User: The target is the thiamine biosynthesis protein ThiS: MNSSVSISVNGEPRRIEPGTALDTLVRSLTAAPSGVAAALNETVVPRGQWSSTSLSEGDRVEVLTAVQGG

The starting antibody Fv is: VH: EVQLVESGGGLVKPGGSLRLSCAASGFTFRYYSMHWVRQTPEKRLEWVATIGFSGRNKYFPDSVKGRFTISRDNAKNSLYLQMNSLRAEDTAVYYCARGPPFLYDPDAPPDLVWGQGTTVTVSS VL: DIVMTQTPLSLSVTPGQPASISCKSSQRVVDSHGDTYLNWYLQKPGQSPQLLIYYVSNRASGVPDRFSGSGSGTDFTLKISRVEAEDVGVYYCMQDTPSSITFGGGTKVEIK

The predicted pose of the binder on its target:
Amino acid sequence: MNSSVSISVNGEPRRIEPGTALDTLVRSLTAAPSGVAAALNETVVPRGQWSSTSLSEGDRVEVLTAVQGG
Amino acid sequence: EVQLVESGGGLVKPGGSLRLSCAASGFTFRYYSMHWVRQTPEKRLEWVATIGFSGRNKYFPDSVKGRFTISRDNAKNSLYLQMNSLRAEDTAVYYCARGPPFLYDPDAPPDLVWGQGTTVTVSS
Amino acid sequence: DIVMTQTPLSLSVTPGQPASISCKSSQRVVDSHGDTYLNWYLQKPGQSPQLLIYYVSNRASGVPDRFSGSGSGTDFTLKISRVEAEDVGVYYCMQDTPSSITFGGGTKVEIK
């Protein structure tokens, strides 16, 4: 049984397995240990809440890596 | 290169139990769903079980539900199938197959990656 | 569970002639987003199945254009416009809906 959920990630359509938390998604997109921000439906999600934030049908996720001088 | 190597097949009497293993390499195992698919002596292909990338979501067809369980150990890159109350109709070559990643492009080809198979024979 | 019925069970085809394989499902194979997850596989002798056609009509990478898929709802067809020796093997349709994964019973294609 394949019951994936449709979301967008940085504007691109994606399917995601049900019950996946935001921290898993962020870690799959970047290995950066710091300087990473995530927003869900235009609201910033604090890093301490990523593992308890589940994704639902129609969610819009933005993951940003901070650009530092260099 | 992606590799899936099944083991644990053998001859077992009806009503018996058997545990299959699948060793995975060449990809980030913890990000992918996994399947067991079997091919009968008559060359029919039958889906047997699916497990989500984290092990939380598990799915079975009615023919094996309640008799088979599926599990994974993401630290060891390993997939397992526990088969109980085996019947003659469970005789088949059992393949481990890599399913989609937990996050994927809906337009990408849904290509399963298949192992080499392990043979299970259930006979008196 | 969805039942996938393939016909015919076997084909013996003169080289260069067309072949057609039917796959009928007991229920519609459309997900909640309108996508139809009907795929075709070829298993050549001694090999694992390989993807030919995905999502009804898309050819997988490296698959010749003599292979085409069509259909909708519950009725699907794989066509080979000119069968060649390397096309021998067993062809399977497969559906992957939220409820299950099911294969057709297979169609053996051989050259006569």

Every structure, gain, loss and neutral effect here is computed rather than measured.

With each chain numbered sequentially, H: and L: marking the antibody's heavy and light chains, and target residues unprefixed, could you help me understand how H:F102→I + H:D105→K + L:D35→R + L:S99→I affects recognition?

Model: Predicted recognition suffers greatly, and no reliable pose emerges. In the parent, H:F102 rests against I16, T20, T24, L25 and S28, while L:D35 forms a salt bridge with R15. Removing the ring and confronting R15 with another arginine could both hurt, though the four replacements cannot be separated.

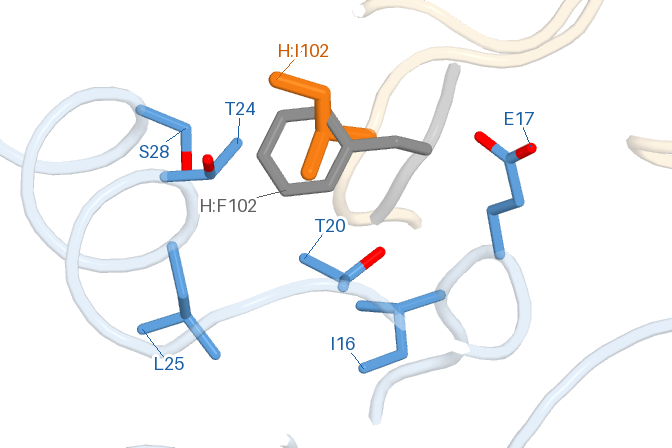
H:F102→I beside I16, T24 and S28, with the old side chain gray, the new one orange and target residues blue. The close-ups each come from a single predicted structure, whose polar contacts are dashed; the description keeps to bonds found in a majority of the models.

User: What's the binding verdict on H:F53→L + H:Y59→H + H:F102→N + L:D96→E?

Model: Unfavorable: predicted binding is far weaker, with no dependable placement. The parent's H:F53 and H:F102 both cover T20 and the helix residue T24. Shrinking both and making one polar plausibly dismantles that packing, although the other replacements may contribute.

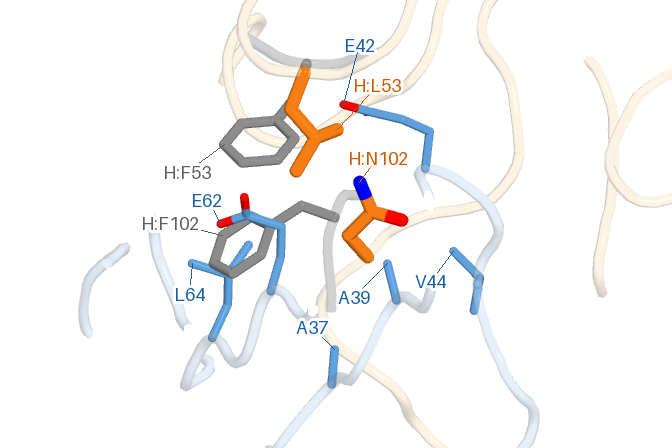
H:F102→N and H:F53→L near A37, V44 and L64, with the parent overlaid on the new pose.

User: Assess whether H:L103→I damages binding.

Model: It does; modelled binding suffers severely. Leucine nestles against R14, I16 and L25, whereas the isoleucine variant finds no convincing pose. Isoleucine branches closer to the backbone and may fit this parent differently, but the contacts do not explain so large a loss.

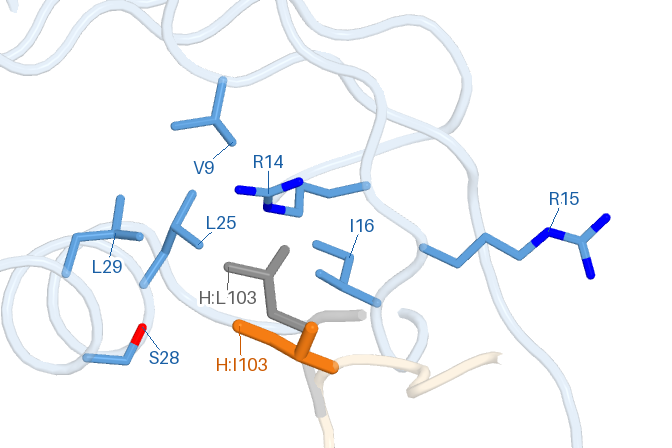
H:L103→I among R14, I16 and L25.

User: Does H:D105→P bring about stronger binding than the parent's?

Model: Yes, stronger binding is predicted, and this variant becomes the parent. Both residues only graze P13 and R14, and neighboring H:P106 loses its packing against R14. The benefit may therefore come from proline restricting the backbone of CDR-H3, the third heavy-chain binding loop, to a useful shape.

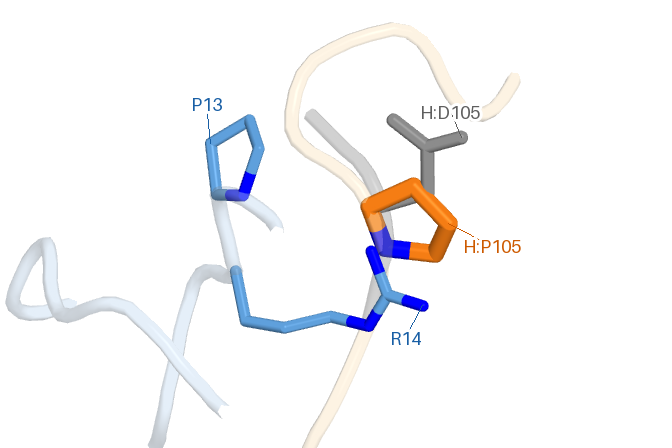
H:D105→P beside P13 and R14.

User: How does H:P105→I affect recognition of the target?

Model: Recognition is expected to suffer greatly. Isoleucine makes no lasting target contact, the pose shifts, and H:Y59 and L:I101 both lose their packing against M1. A hydrophobic side chain alone seems insufficient, which supports a role for proline's backbone constraint.

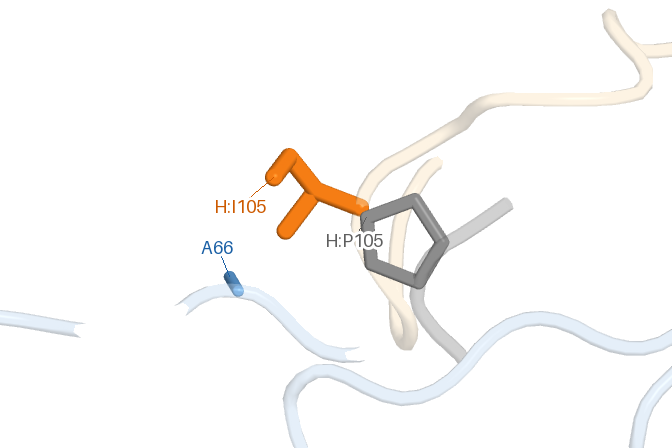
H:P105→I near A66, with the parent overlaid on the new pose.

User: What's the verdict on H:R56→N?

Model: Indifferent: no real change is predicted, so the parent stays. Arginine hydrogen-bonds to the backbone of P18 and G19 and leans on G19, while the shorter asparagine keeps none of this. These contacts appear dispensable, perhaps because water can satisfy the same backbone groups.

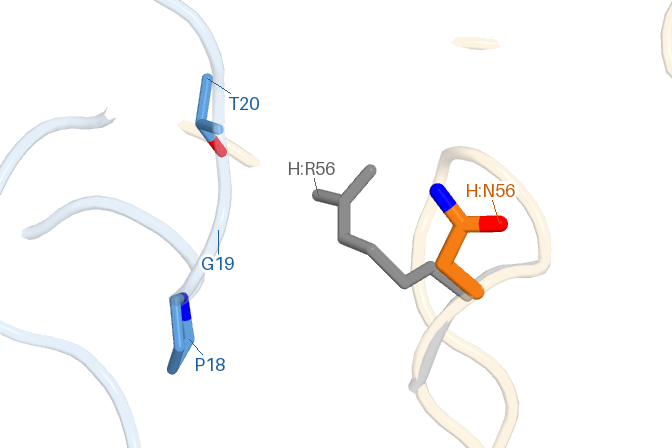
H:R56→N beside P18, G19 and T20.

User: Assess whether H:F102→Y damages binding.

Model: It does; computed binding falls sharply. Tyrosine keeps the backbone hydrogen bond with E17 and the packing against T20 and T24. However, it loses I16 and hydrogen-bonds to S28 instead of packing against it. The added hydroxyl seems to disturb the ring's seating more than its new bond can repay.

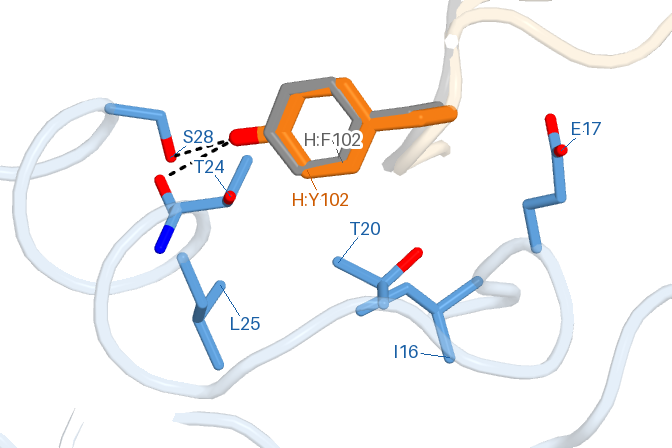
H:F102→Y among I16, T20, T24 and S28.

User: Does H:F53→K + H:Y104→K + L:D31→E + L:Y37→H strengthen binding over the parent?

Model: No, predicted binding weakens drastically, leaving no trustworthy pose. The parent surrounds R15 with packing from H:Y104, a salt bridge from L:D31 and a hydrogen bond from L:Y37. This variant alters all three and removes the H:F53 ring from E17 and T24. Lysine near R15 may add repulsion, but no single cause is isolated.

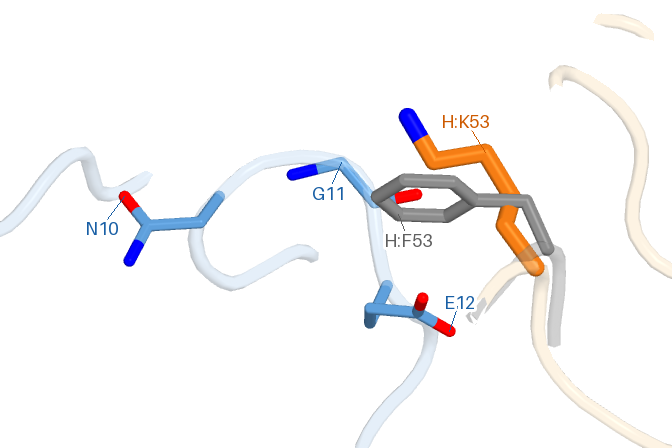
H:F53→K near N10, G11 and E12, with the parent overlaid on the new pose.

User: I wonder what H:S33→Q + H:Y59→H + H:F102→Y + H:L103→Y does to recognition.

Model: Modelled recognition suffers greatly. H:Q33 gains a hydrogen bond to the M1 backbone, and H:Y103 reaches V9 and L29 and hydrogen-bonds to R14, while H:H59 loses the bond to S3. H:Y102 repeats the arrangement that fares badly alone and could account for the loss. The added contacts do not rescue it.

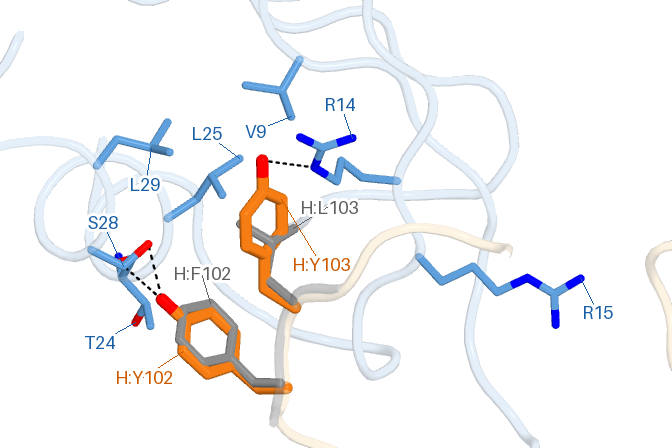
H:F102→Y and H:L103→Y among V9, R14, S28 and L29.

User: What's the binding verdict on H:S54→N + H:K58→I + H:L103→I + L:P98→Q?

Model: Favorable: binding is predicted to strengthen, and all four replacements enter the parent. H:54 and H:58 make no stable target contact before or after. H:I103 keeps R14 and I16 but loses L25, and L:Q98 only brushes M1 and N2, whereas proline sits against N2 and S3.

These contacts do not explain the gain. Since H:L103→I alone fares very badly in the starting design, its effect appears to depend on context, possibly H:P105 or the accompanying replacements.

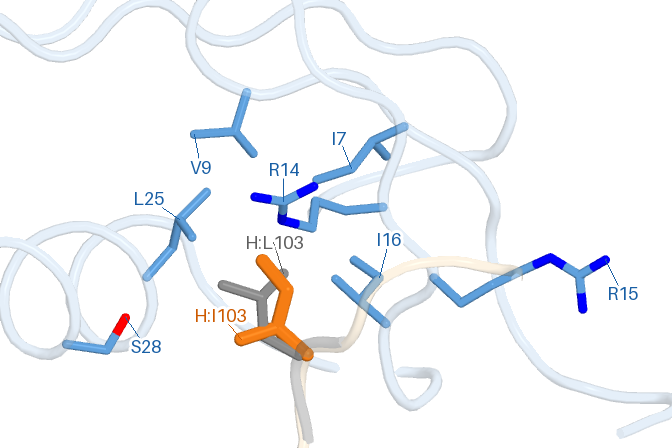
H:L103→I among V9, R14, I16 and L25.

User: Assess whether H:Y59→N damages binding.

Model: It doesn't; computed binding is stable, and the parent is retained. Tyrosine only skims S3 in this parent, so there seems little to lose when asparagine makes no persistent contact. Elsewhere, L:D96 gains packing against N2.

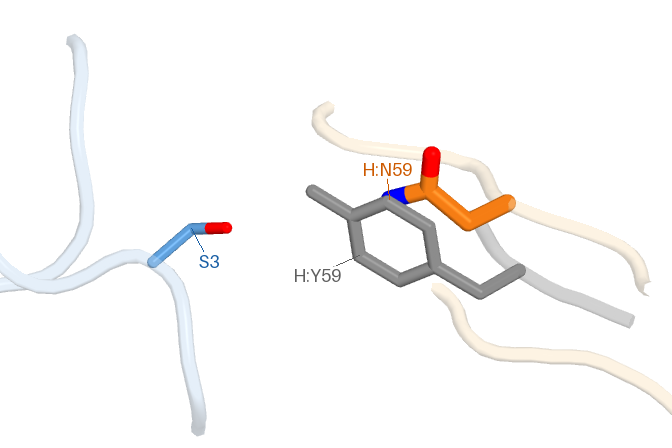
H:Y59→N beside S3.

User: Does H:P105→D give stronger binding than the parent's?

Model: No, predicted binding weakens greatly. Restoring aspartate removes the light touch on P13 and R14, and H:P106 comes away from P13. New contacts from H:Y31 and L:D96 do not compensate. With both aspartate and isoleucine trailing proline, loop shape remains the likeliest explanation.

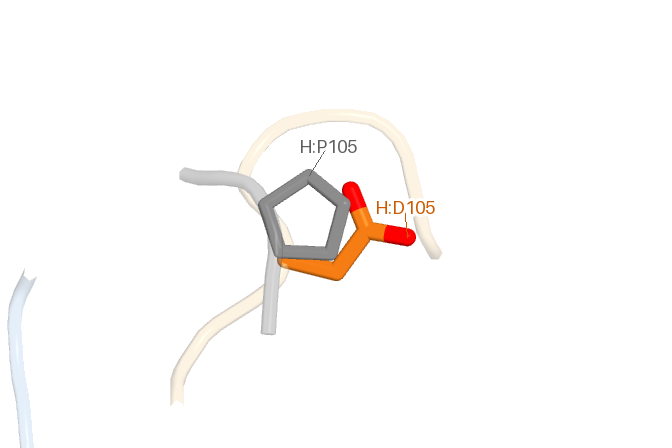
H:P105→D, with the parent overlaid on the new pose and no target residue close enough to draw.

User: Could you explain the effect of H:I103→V on recognition?

Model: Predicted recognition looks essentially the same, so isoleucine stays. Valine preserves the packing against R14 and I16 and adds L25, while H:F102 gains packing against E17. The smaller branched side chain seems sufficient for this patch.

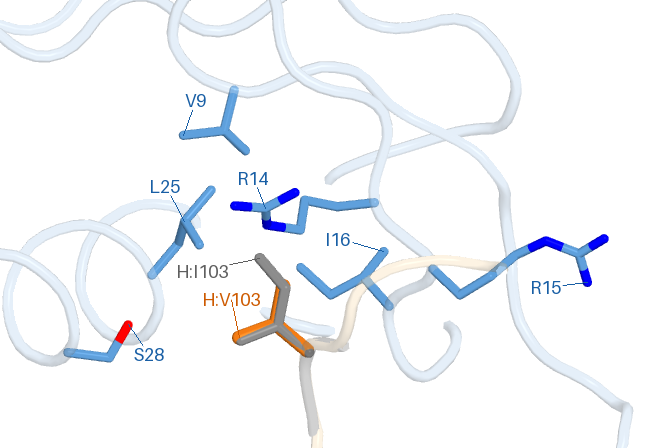
H:I103→V among R14, I16 and L25.

User: What's the verdict on H:G52→K + H:F102→N + H:I103→Y + L:H33→N?

Model: Unfavorable: much weaker binding is expected, and the pose is unresolved. The variant removes the H:F102 ring from the helix and replaces L:H33, which hydrogen-bonds to S6 and E57 and lies against R15. It also adds bulk at H:52 and H:103. Lost packing and crowding are both plausible, but their shares are unknown.

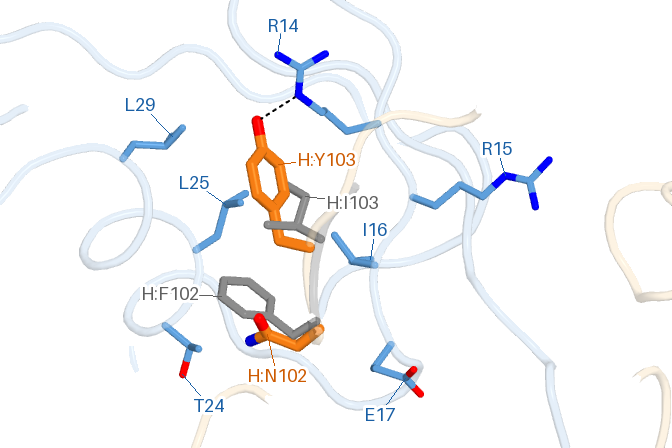
H:I103→Y and H:F102→N among R14, I16, T24 and L25.

User: Assess whether H:F102→L damages binding.

Model: It does; predicted binding suffers. Leucine retains the backbone bond with E17 and the contact with T24, but gives up T20, L25 and S28. Although H:I103 picks up L25, leucine apparently cannot match the coverage of a broad, flat ring.

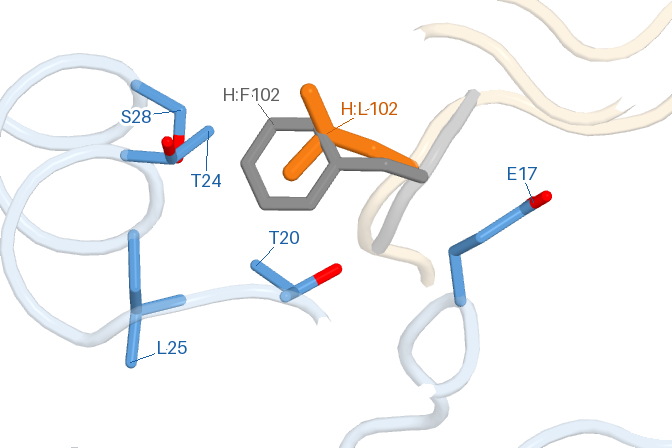
H:F102→L beside T20, T24, L25 and S28.

User: Does H:N54→H bring about stronger binding?

Model: No; modelled binding matches the parent, which is kept. Asparagine has no settled contact, whereas histidine hydrogen-bonds to the P18 backbone and rests on G19. Meanwhile H:F53 loses its backbone bond to E17, so the changes may cancel.

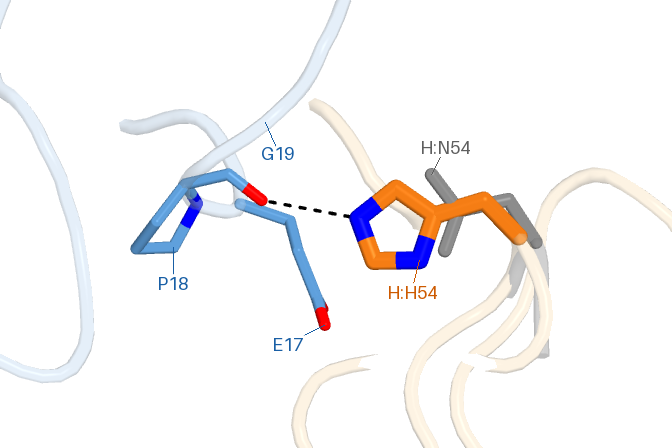
H:N54→H beside E17, P18 and G19.

User: How does H:Y59→H affect recognition?

Model: Recognition looks essentially the same in the predictions, and tyrosine stays. Histidine exchanges a glancing contact with S3 for packing against M1. Together with the asparagine variant, this suggests that H:59 contributes little in this parent.

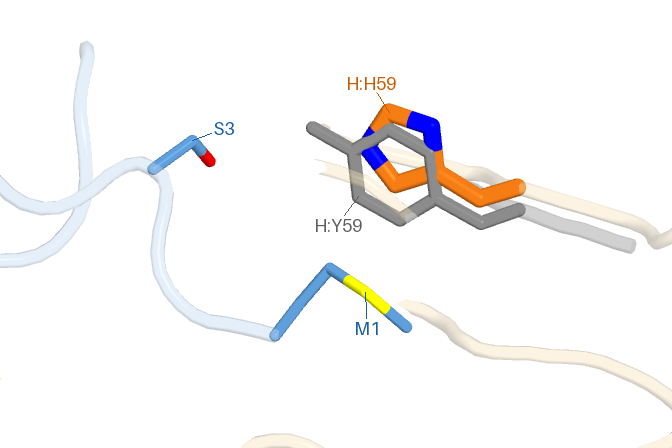
H:Y59→H beside M1 and S3.

User: Which design is best overall, and what does this target want from a binder?

Model: The best carries H:S54→N + H:K58→I + H:L103→I + H:D105→P + L:P98→Q. It has a confidently modelled interface and is predicted to bind far better than the starting design.

Its sequence is: VH: EVQLVESGGGLVKPGGSLRLSCAASGFTFRYYSMHWVRQTPEKRLEWVATIGFNGRNIYFPDSVKGRFTISRDNAKNSLYLQMNSLRAEDTAVYYCARGPPFIYPPDAPPDLVWGQGTTVTVSS VL: DIVMTQTPLSLSVTPGQPASISCKSSQRVVDSHGDTYLNWYLQKPGQSPQLLIYYVSNRASGVPDRFSGSGSGTDFTLKISRVEAEDVGVYYCMQDTQSSITFGGGTKVEIK

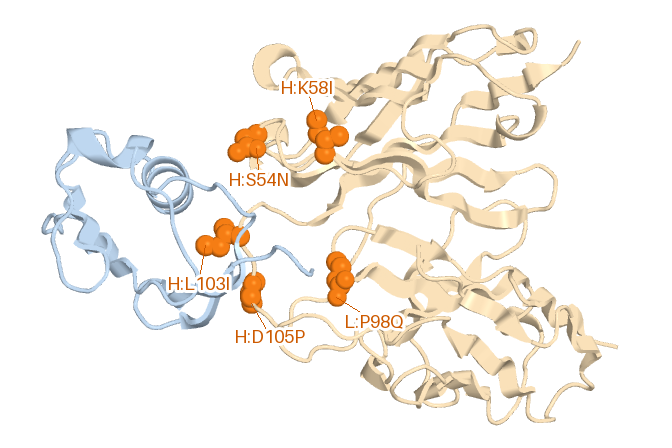
The whole final complex, with the target pale blue, the binder pale orange and side chains that differ from the start as orange spheres.

The predictions favor an interface carried by CDR-H3, where H:F102 and H:Y104 pair their backbones with E17 and R15. H:102 does best with phenylalanine spread across T20 and the helix at T24, L25 and S28. H:103 suits a branched hydrophobic residue against R14 and I16, with isoleucine and valine comparable in the final setting. H:105 favors proline, probably to hold the loop's shape.

Around this core, the favored design keeps H:F53 against E17 and T24, and H:N57 hydrogen-bonded to E17 and P18. It encloses R15 with acidic L:D31 and L:D35 and the rings of H:Y104, L:H33 and L:Y37, although none of these positions is tested alone. H:54, H:56 and H:59 tolerate the replacements tried.

The predictions argue against shrinking H:F102, adding a hydroxyl to it or giving up H:P105, and more tentatively against placing positive charge near R15. They favor preserving core packing and loop shape over adding hydrogen bonds at the edge.